The target was a lipocalin/cytosolic fatty-acid binding domain-containing protein from Euechinoidea, possibly a single domain of it: MVSVDLSGSWKLVSSENLDKFLKACGVGLVHRTMACKVNPTVDIKQDGGGTFEIATRTPLNKQEMRFKVDEVFKGNIPWEKSDREMKASWEDEKLVIRMMDDVDGSEPVFARYIDGEQLVLAQSKKGVESKRYFQRITQTKERNQ

The starting binder was an antibody Fv: VH: QVQLLESGAELARPGASVKLSCKASGYTSTDQGTQWVRQRPGQGLEWIGAIREDNGKKRYSQKFKGKATLTADTSSSTASMQLSSLASEDSAVYYCARRKFYLYYWGQGTSVTVSS VL: DIQMTQSPSSLSASLGGKVTITCKANQDISDDVAWYQHKPGKGPRLLIYYTSIRLSGISSRFSGSGSGRDYSFSISNLEPEDAATYYCLQFKTPPYTFGGGTKLEIK

A model of the two together, with the target as the first chain:
Amino acid sequence: MVSVDLSGSWKLVSSENLDKFLKACGVGLVHRTMACKVNPTVDIKQDGGGTFEIATRTPLNKQEMRFKVDEVFKGNIPWEKSDREMKASWEDEKLVIRMMDDVDGSEPVFARYIDGEQLVLAQSKKGVESKRYFQRITQTKERNQ
Amino acid sequence: QVQLLESGAELARPGASVKLSCKASGYTSTDQGTQWVRQRPGQGLEWIGAIREDNGKKRYSQKFKGKATLTADTSSSTASMQLSSLASEDSAVYYCARRKFYLYYWGQGTSVTVSS
Amino acid sequence: DIQMTQSPSSLSASLGGKVTITCKANQDISDDVAWYQHKPGKGPRLLIYYTSIRLSGISSRFSGSGSGRDYSFSISNLEPEDAATYYCLQFKTPPYTFGGGTKLEIK
């Protein structure tokens, strides 16, 4: 089985259906409007053993997740205050993160994959799906040394 | 494609217990729950509860706490519901269901008849 | 618990006609409603979810709309096989609750 390499520095170039998805997640109008105007940068570190670091940066905040595929970890959903238990797995060449406390399938699902030259973040809740498209960038924060 | 096969019809006396089963086949995710719904004669559909097979976490409608007990066996892809202390009002058709987005995959229904 | 009041409880309509069924929730359910067709001896069949999204393979004769607490479901160009009982379901907050059902007869 060949795993997909998601590593790199990525900049948001477009989003589909983000407002409707966030509304389905219970996010208020003001916060949805702000989220739709922000263009995050995402840095992904991925090793051959299935360990990931994913850092998402905006002018307003920075969030980071560290996990190993198929192992439960504590992560956060950006619009929630509390951490959740999550697990990442490979599903059809997509890195899929699911909530461990999701008894009835009502919680959001996050999938990351490569489509052509872009990184795609697909987010879904109860059939309402948003896709966010990222382009690889050549400049990284390591250059600030 | 997911298919759900429910166990056969049950005839029981008041006070007895029955165990209904629901076996999934085809592609499924083990982190999705099996949910249960009933329909009493001449009445609408009622949601009973859900169980997530991979970790055994459960959620019940308050009406069915103490009446229904949900279990699952991931090795056989089978979810079960035990109905205890049966009474005539427990006579119904019982469905299992699983999500695609909403409750999408449904079993054929298991008839439970409680007669004295 | 969220209550779903479905109207009407029964109706008769002619082939080729149009019917509309409504559900009202006792609180805001944020578009989180689905519509099911149920025929005796079979499991319910999901037609529409999240207010208005029709499942792949479901005829465009079926439609849904609404917001907040008030939701509607319509069938146009009625066919004989549309005779069934129809249910709304709120799927926002457990316990998930169905409307009381609408039995549709085709004359």

The site comprised target residues K20, K23 and A24 in helices, E91, M99 and V128 in strands, and M100, D102 to S106, K126 and G127 in loops. Numbering is sequential along each chain, and binder residues are labelled heavy or light. Every structure and outcome here was computed, not measured. Each trial was built on and compared with the best design so far, called the reference. The first reference, the starting design, had no reliable pose on the target.

## Trial 1

Heavy D31→E/A50→M/R99→E altered all three heavy CDRs, at positions with no assignable contacts yet. The variant came out behind in the prediction. It also lacked a reliable pose, so contacts could not explain the difference.

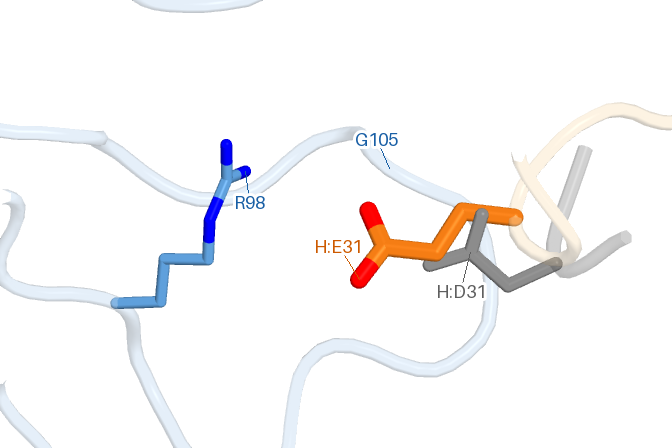
Heavy D31→E near target R98 and G105, with the old binder laid onto the new pose (old side chain gray, new orange, target residues blue). Throughout, dashed lines are the polar contacts of just the one model drawn; only those that persist from model to model count as bonds in the text.

## Trial 2

Heavy F101→P replaced an aromatic residue in CDR-H3 whose contacts were likewise undefined. Predicted binding was greatly improved, and the variant became the reference. A well-defined pose emerged, with the proline against target G127. Proline restricts the backbone and may have held the loop in a shape suited to the site, although removing the bulky ring could also have helped.

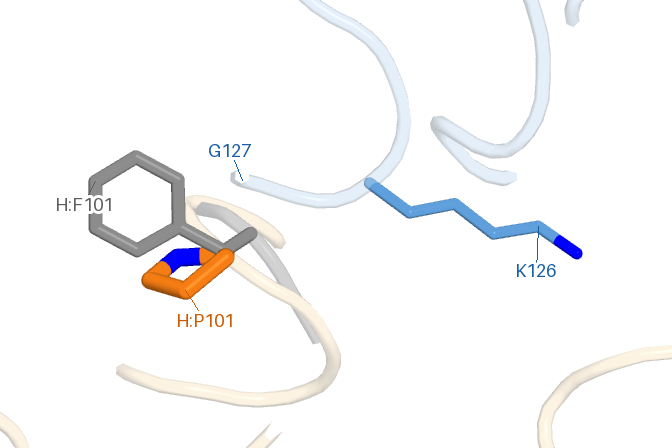
Heavy F101→P with target K126 and G127.

## Trial 3

Light Y96→K changed a CDR-L3 tyrosine that hydrogen-bonded to target D104 and packed against it. Predicted binding fell sharply, and the pose became uncertain. Lysine offered a complementary charge, but its flexible chain probably could not replace a rigid ring presenting a hydroxyl to the carboxylate.

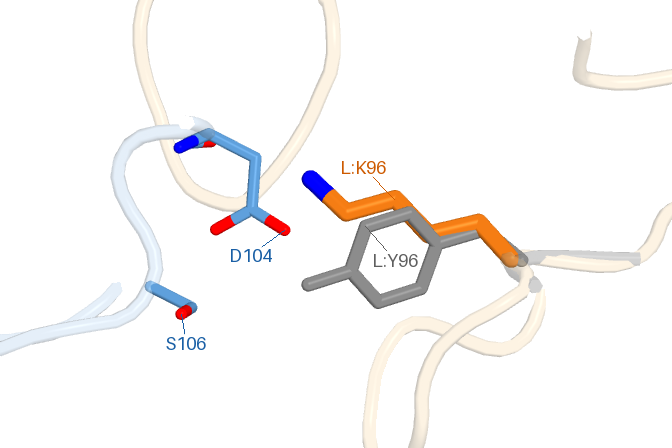
Light Y96→K near target D104 and S106, with the variant laid onto the earlier design's pose.

## Trial 4

Heavy R52→Y/R59→W/R99→Y exchanged three arginines for aromatics. In CDR-H2, heavy R52 hydrogen-bonded to the backbone of target M99 and D102 and lay against V103, while heavy R59 formed a salt bridge with target D104. In CDR-H3, heavy R99 paired with target D102 and touched G105, but sat near the like-charged target R98.

The prediction put this variant far behind, with no dependable pose. Stripping positive charges and hydrogen-bond donors from around an acidic loop was a plausible cause, though no single mutation could be blamed.

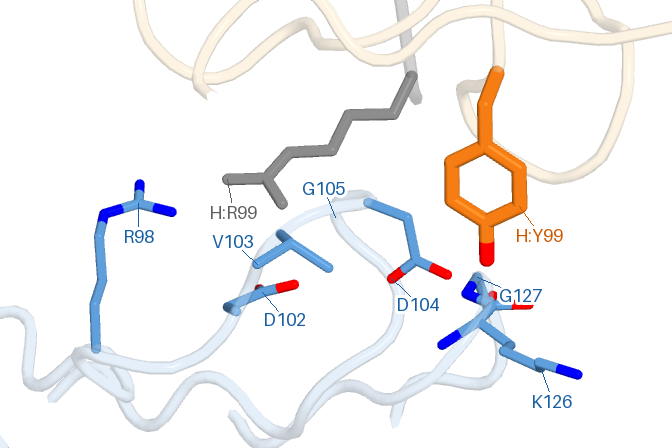
Heavy R99→Y with target R98, D102 to G105, K126 and G127.

## Trial 5

Light Y96→R placed arginine at the tyrosine that held target D104 by a hydrogen bond and packing. Predicted binding was greatly reduced, and no clear pose remained. Arginine usually pairs well with aspartate, so this position seemed to depend more on tyrosine's shape than on charge.

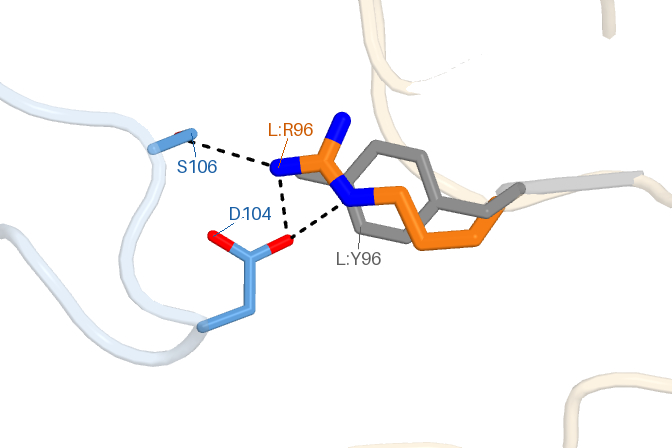
Light Y96→R with target D104 and S106.

## Trial 6

Light K92→Y replaced a CDR-L3 lysine that only grazed target K126. The variant came out behind in the prediction. The new residue made a backbone hydrogen bond to target K126, an apparent gain, so the contacts did not account for the result.

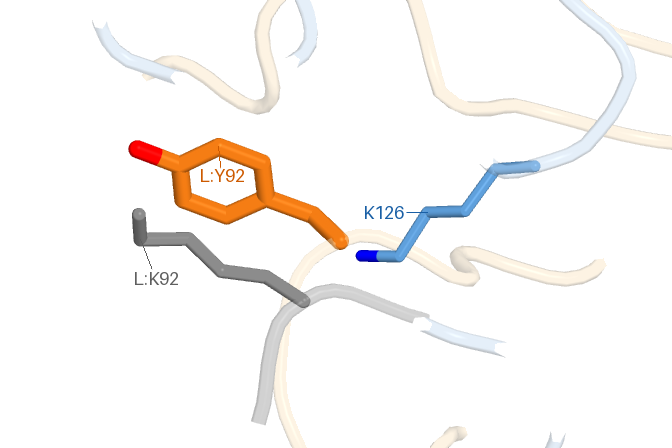
Light K92→Y with target K126.

## Trial 7

Heavy G33→F added a ring at a CDR-H1 glycine that had only slight contact with target V103. Predicted binding improved, and the mutation was carried forward.

The phenylalanine packed along target D102, V103, D104 and G105, probably filling space that glycine had left empty. Heavy R59 gained packing on target V103, as did heavy R99 and light D32 on target K126. Heavy D31 no longer sat near the like-charged target E91. These gains apparently outweighed the loss of heavy Q35's contact with target D104 and heavy N55's hydrogen bond to the target M100 backbone.

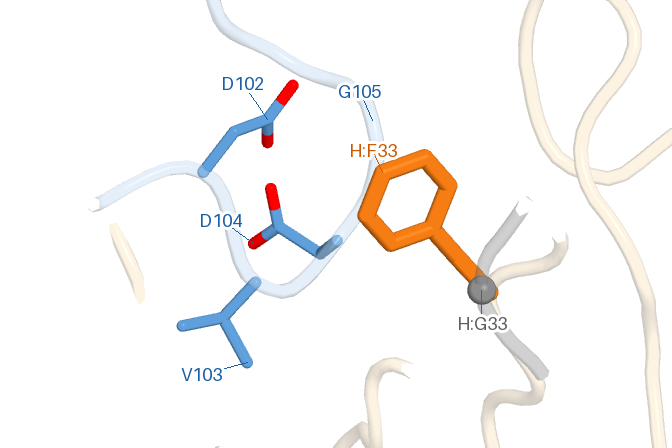
Heavy G33→F with target D102, V103, D104 and G105.

## Trial 8

Heavy K57→A was combined with light R54→L/F91→Y. Heavy K57, in CDR-H2, hydrogen-bonded to the target M100 backbone, and light R54, in CDR-L2, had no consistent contact. Light F91, in CDR-L3, packed against target K126 and made a backbone hydrogen bond to it.

The combination came out ahead in the prediction and became the reference. Heavy A57 merely brushed target V103, light L54 stayed off the target, and light Y91 kept the phenylalanine's interactions. Light K92 gained a backbone hydrogen bond to target K126, while heavy R99 and light D32 stopped packing there. These mixed changes neither explained the gain clearly nor singled out a mutation.

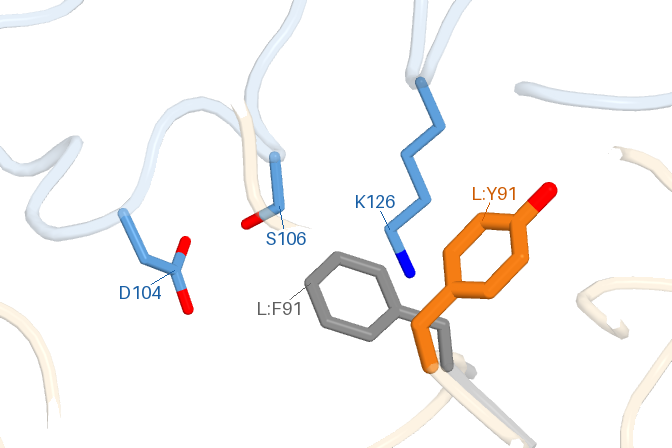
Light F91→Y with target D104, S106 and K126.

## Trial 9

Light Y96→K was tested on the updated reference, where the tyrosine still packed on and hydrogen-bonded to target D104. Again, predicted binding was greatly reduced. A pose survived this time, and heavy Y102 picked up contact with target E129, but the lysine scarcely reached target D104. This supported the inference that charge could not substitute for the tyrosine's fit.

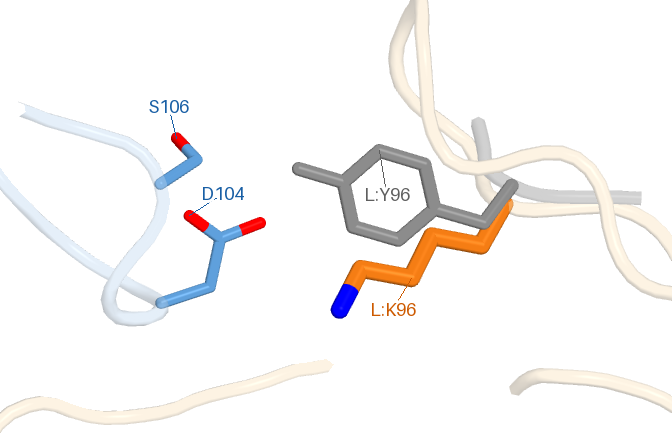
Light Y96→K with target D104 and S106.

## Trial 10

Heavy N55→K lengthened a CDR-H2 residue in marginal contact with target M100. Predicted binding was reduced. The lysine packed on that methionine, so lost contact was not the explanation; placing a charge beside a nonpolar side chain may have cost more than the packing returned.

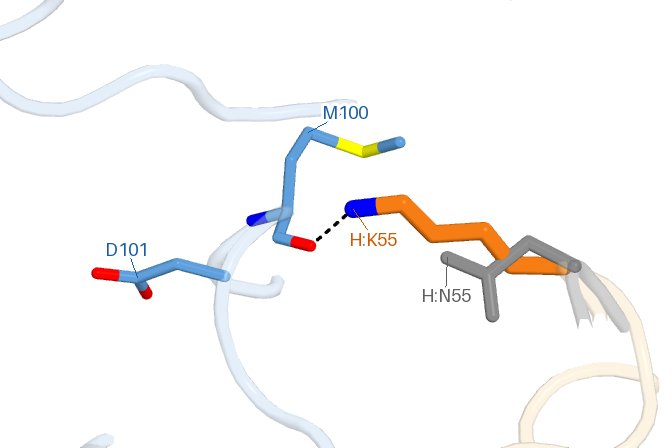
Heavy N55→K with target M100 and D101.

## Trial 11

Heavy R52→W changed only the arginine that bonded to the target M99 and D102 backbone and rested on V103. This variant fell far behind in the prediction and had no settled pose. Like the tyrosine in trial 4, tryptophan probably lacked the reach and arrangement of donors needed to bridge those backbone groups.

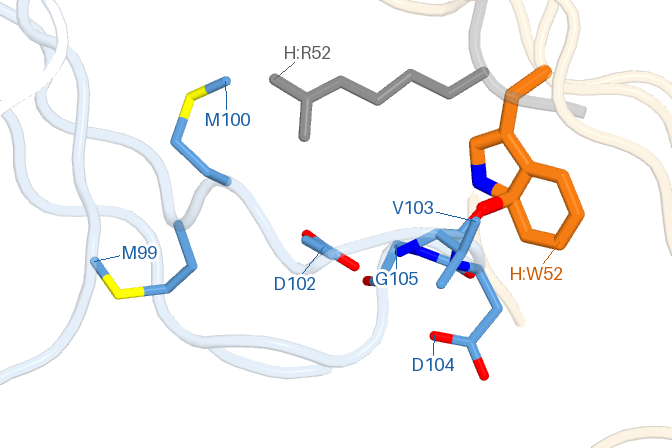
Heavy R52→W with target M99, M100 and D102 to G105.

## Trial 12

Heavy F33→W enlarged the ring lying along target D102 to G105. The result was a large reduction in predicted binding, and the pose could no longer be trusted. With glycine and tryptophan both behind phenylalanine, the space appeared to suit a single ring.

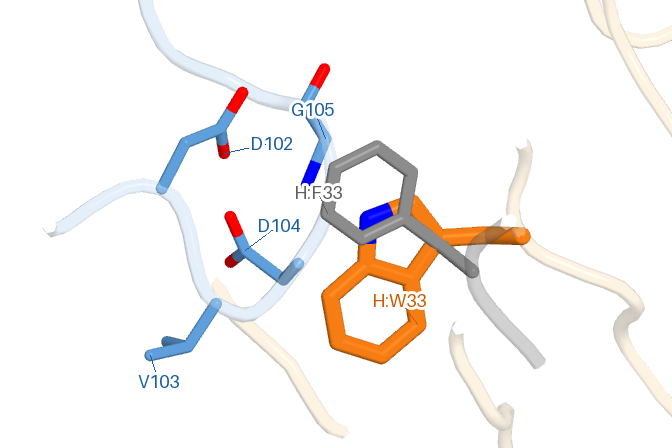
Heavy F33→W with target D102, V103, D104 and G105.

## Trial 13

Heavy T34→A/Y104→E was combined with light I53→N. The heavy positions, in CDR-H1 and CDR-H3, had no persistent target contacts, whereas light I53 in CDR-L2 packed on target K20.

Predicted binding was essentially unchanged, and the reference was retained. The heavy positions stayed off the target, and light N53 only skimmed target K20. Light Y49 lost its hydrogen bond to the target G127 backbone, while heavy P101 gained packing on target K126. The changes may have been minor or may have offset one another.

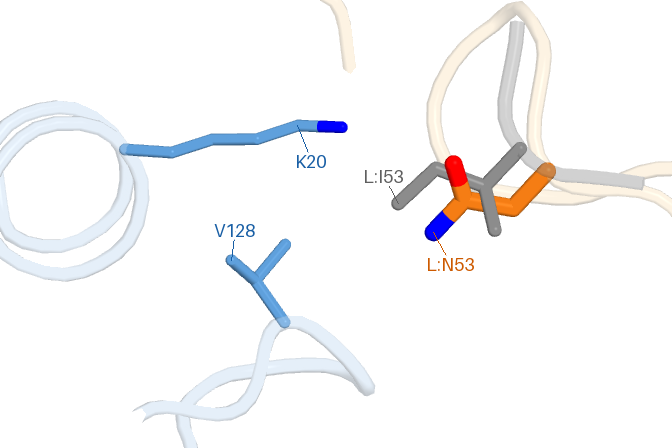
Light I53→N with target K20 and V128.

## Trial 14

Heavy R59→M/Y102→E was combined with light Y91→Q. Heavy R59 packed on target V103 and formed a salt bridge with D104. Heavy Y102, in CDR-H3, covered target K126 and G127, and light Y91 met target K126 through packing and a backbone hydrogen bond.

The variant came out far behind in the prediction. Heavy M59 kept only the packing, light Q91 kept only the hydrogen bond, and heavy E102 bonded to target S124 instead of its former partners. Light Y50 also left target K20. New contacts from heavy R52 to the target M100 backbone and light D32 to target K126 did not compensate. Losing the salt bridge and both rings around target K126 was the likely cause, though the effects were not separated.

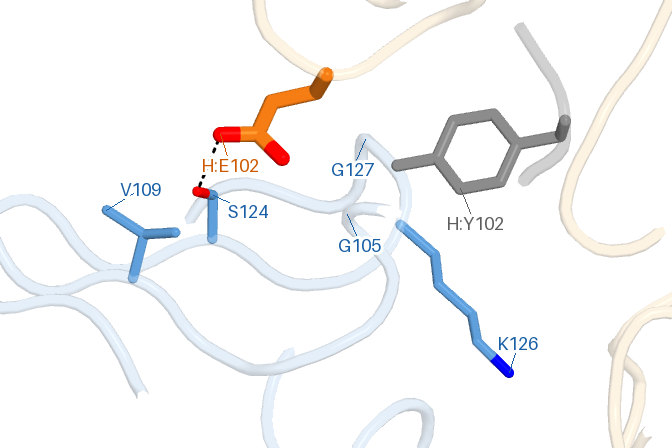
Heavy Y102→E near target G105, V109, S124, K126 and G127, with the old binder laid onto the new pose.

## Final design

The best design came from trial 8 and carried heavy G33→F/K57→A/F101→P and light R54→L/F91→Y. It had a confidently modelled interface and was far ahead of the start in predicted binding.

Its sequence was: VH: QVQLLESGAELARPGASVKLSCKASGYTSTDQFTQWVRQRPGQGLEWIGAIREDNGAKRYSQKFKGKATLTADTSSSTASMQLSSLASEDSAVYYCARRKPYLYYWGQGTSVTVSS VL: DIQMTQSPSSLSASLGGKVTITCKANQDISDDVAWYQHKPGKGPRLLIYYTSILLSGISSRFSGSGSGRDYSFSISNLEPEDAATYYCLQYKTPPYTFGGGTKLEIK

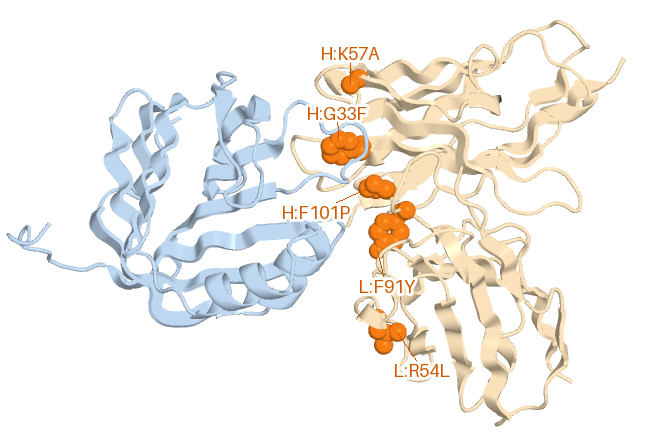
The final complex, with the target pale blue, the binder pale orange and side chains that differ from the start as orange spheres.

The predictions favored a binder that gripped two target loops. At target M99 to G105, they favored phenylalanine at heavy 33 for packing, arginine at heavy 52 for backbone hydrogen bonds, and tyrosine at light 96 against target D104. Heavy A50 also packed on that aspartate, and heavy R59 supplied its salt bridge.

At target K126 and G127, proline at heavy 101 was favored, probably for loop shape. Tyrosines at heavy 102, light 49 and light 91 provided packing, supported by a salt bridge from light D32 and a backbone hydrogen bond from light K92. Light Y50 extended the interface to target K20, A24 and V128, with light I53 also on K20. These supporting roles rested on modelled contacts and combined mutations.

The predictions argued most strongly against basic residues at light 96, tryptophan at heavy 33 or 52, and jointly removing the arginines around the acidic loop or the rings around target K126. Lysine at heavy 55 and tyrosine at light 92 were also disfavored, even though each added contact.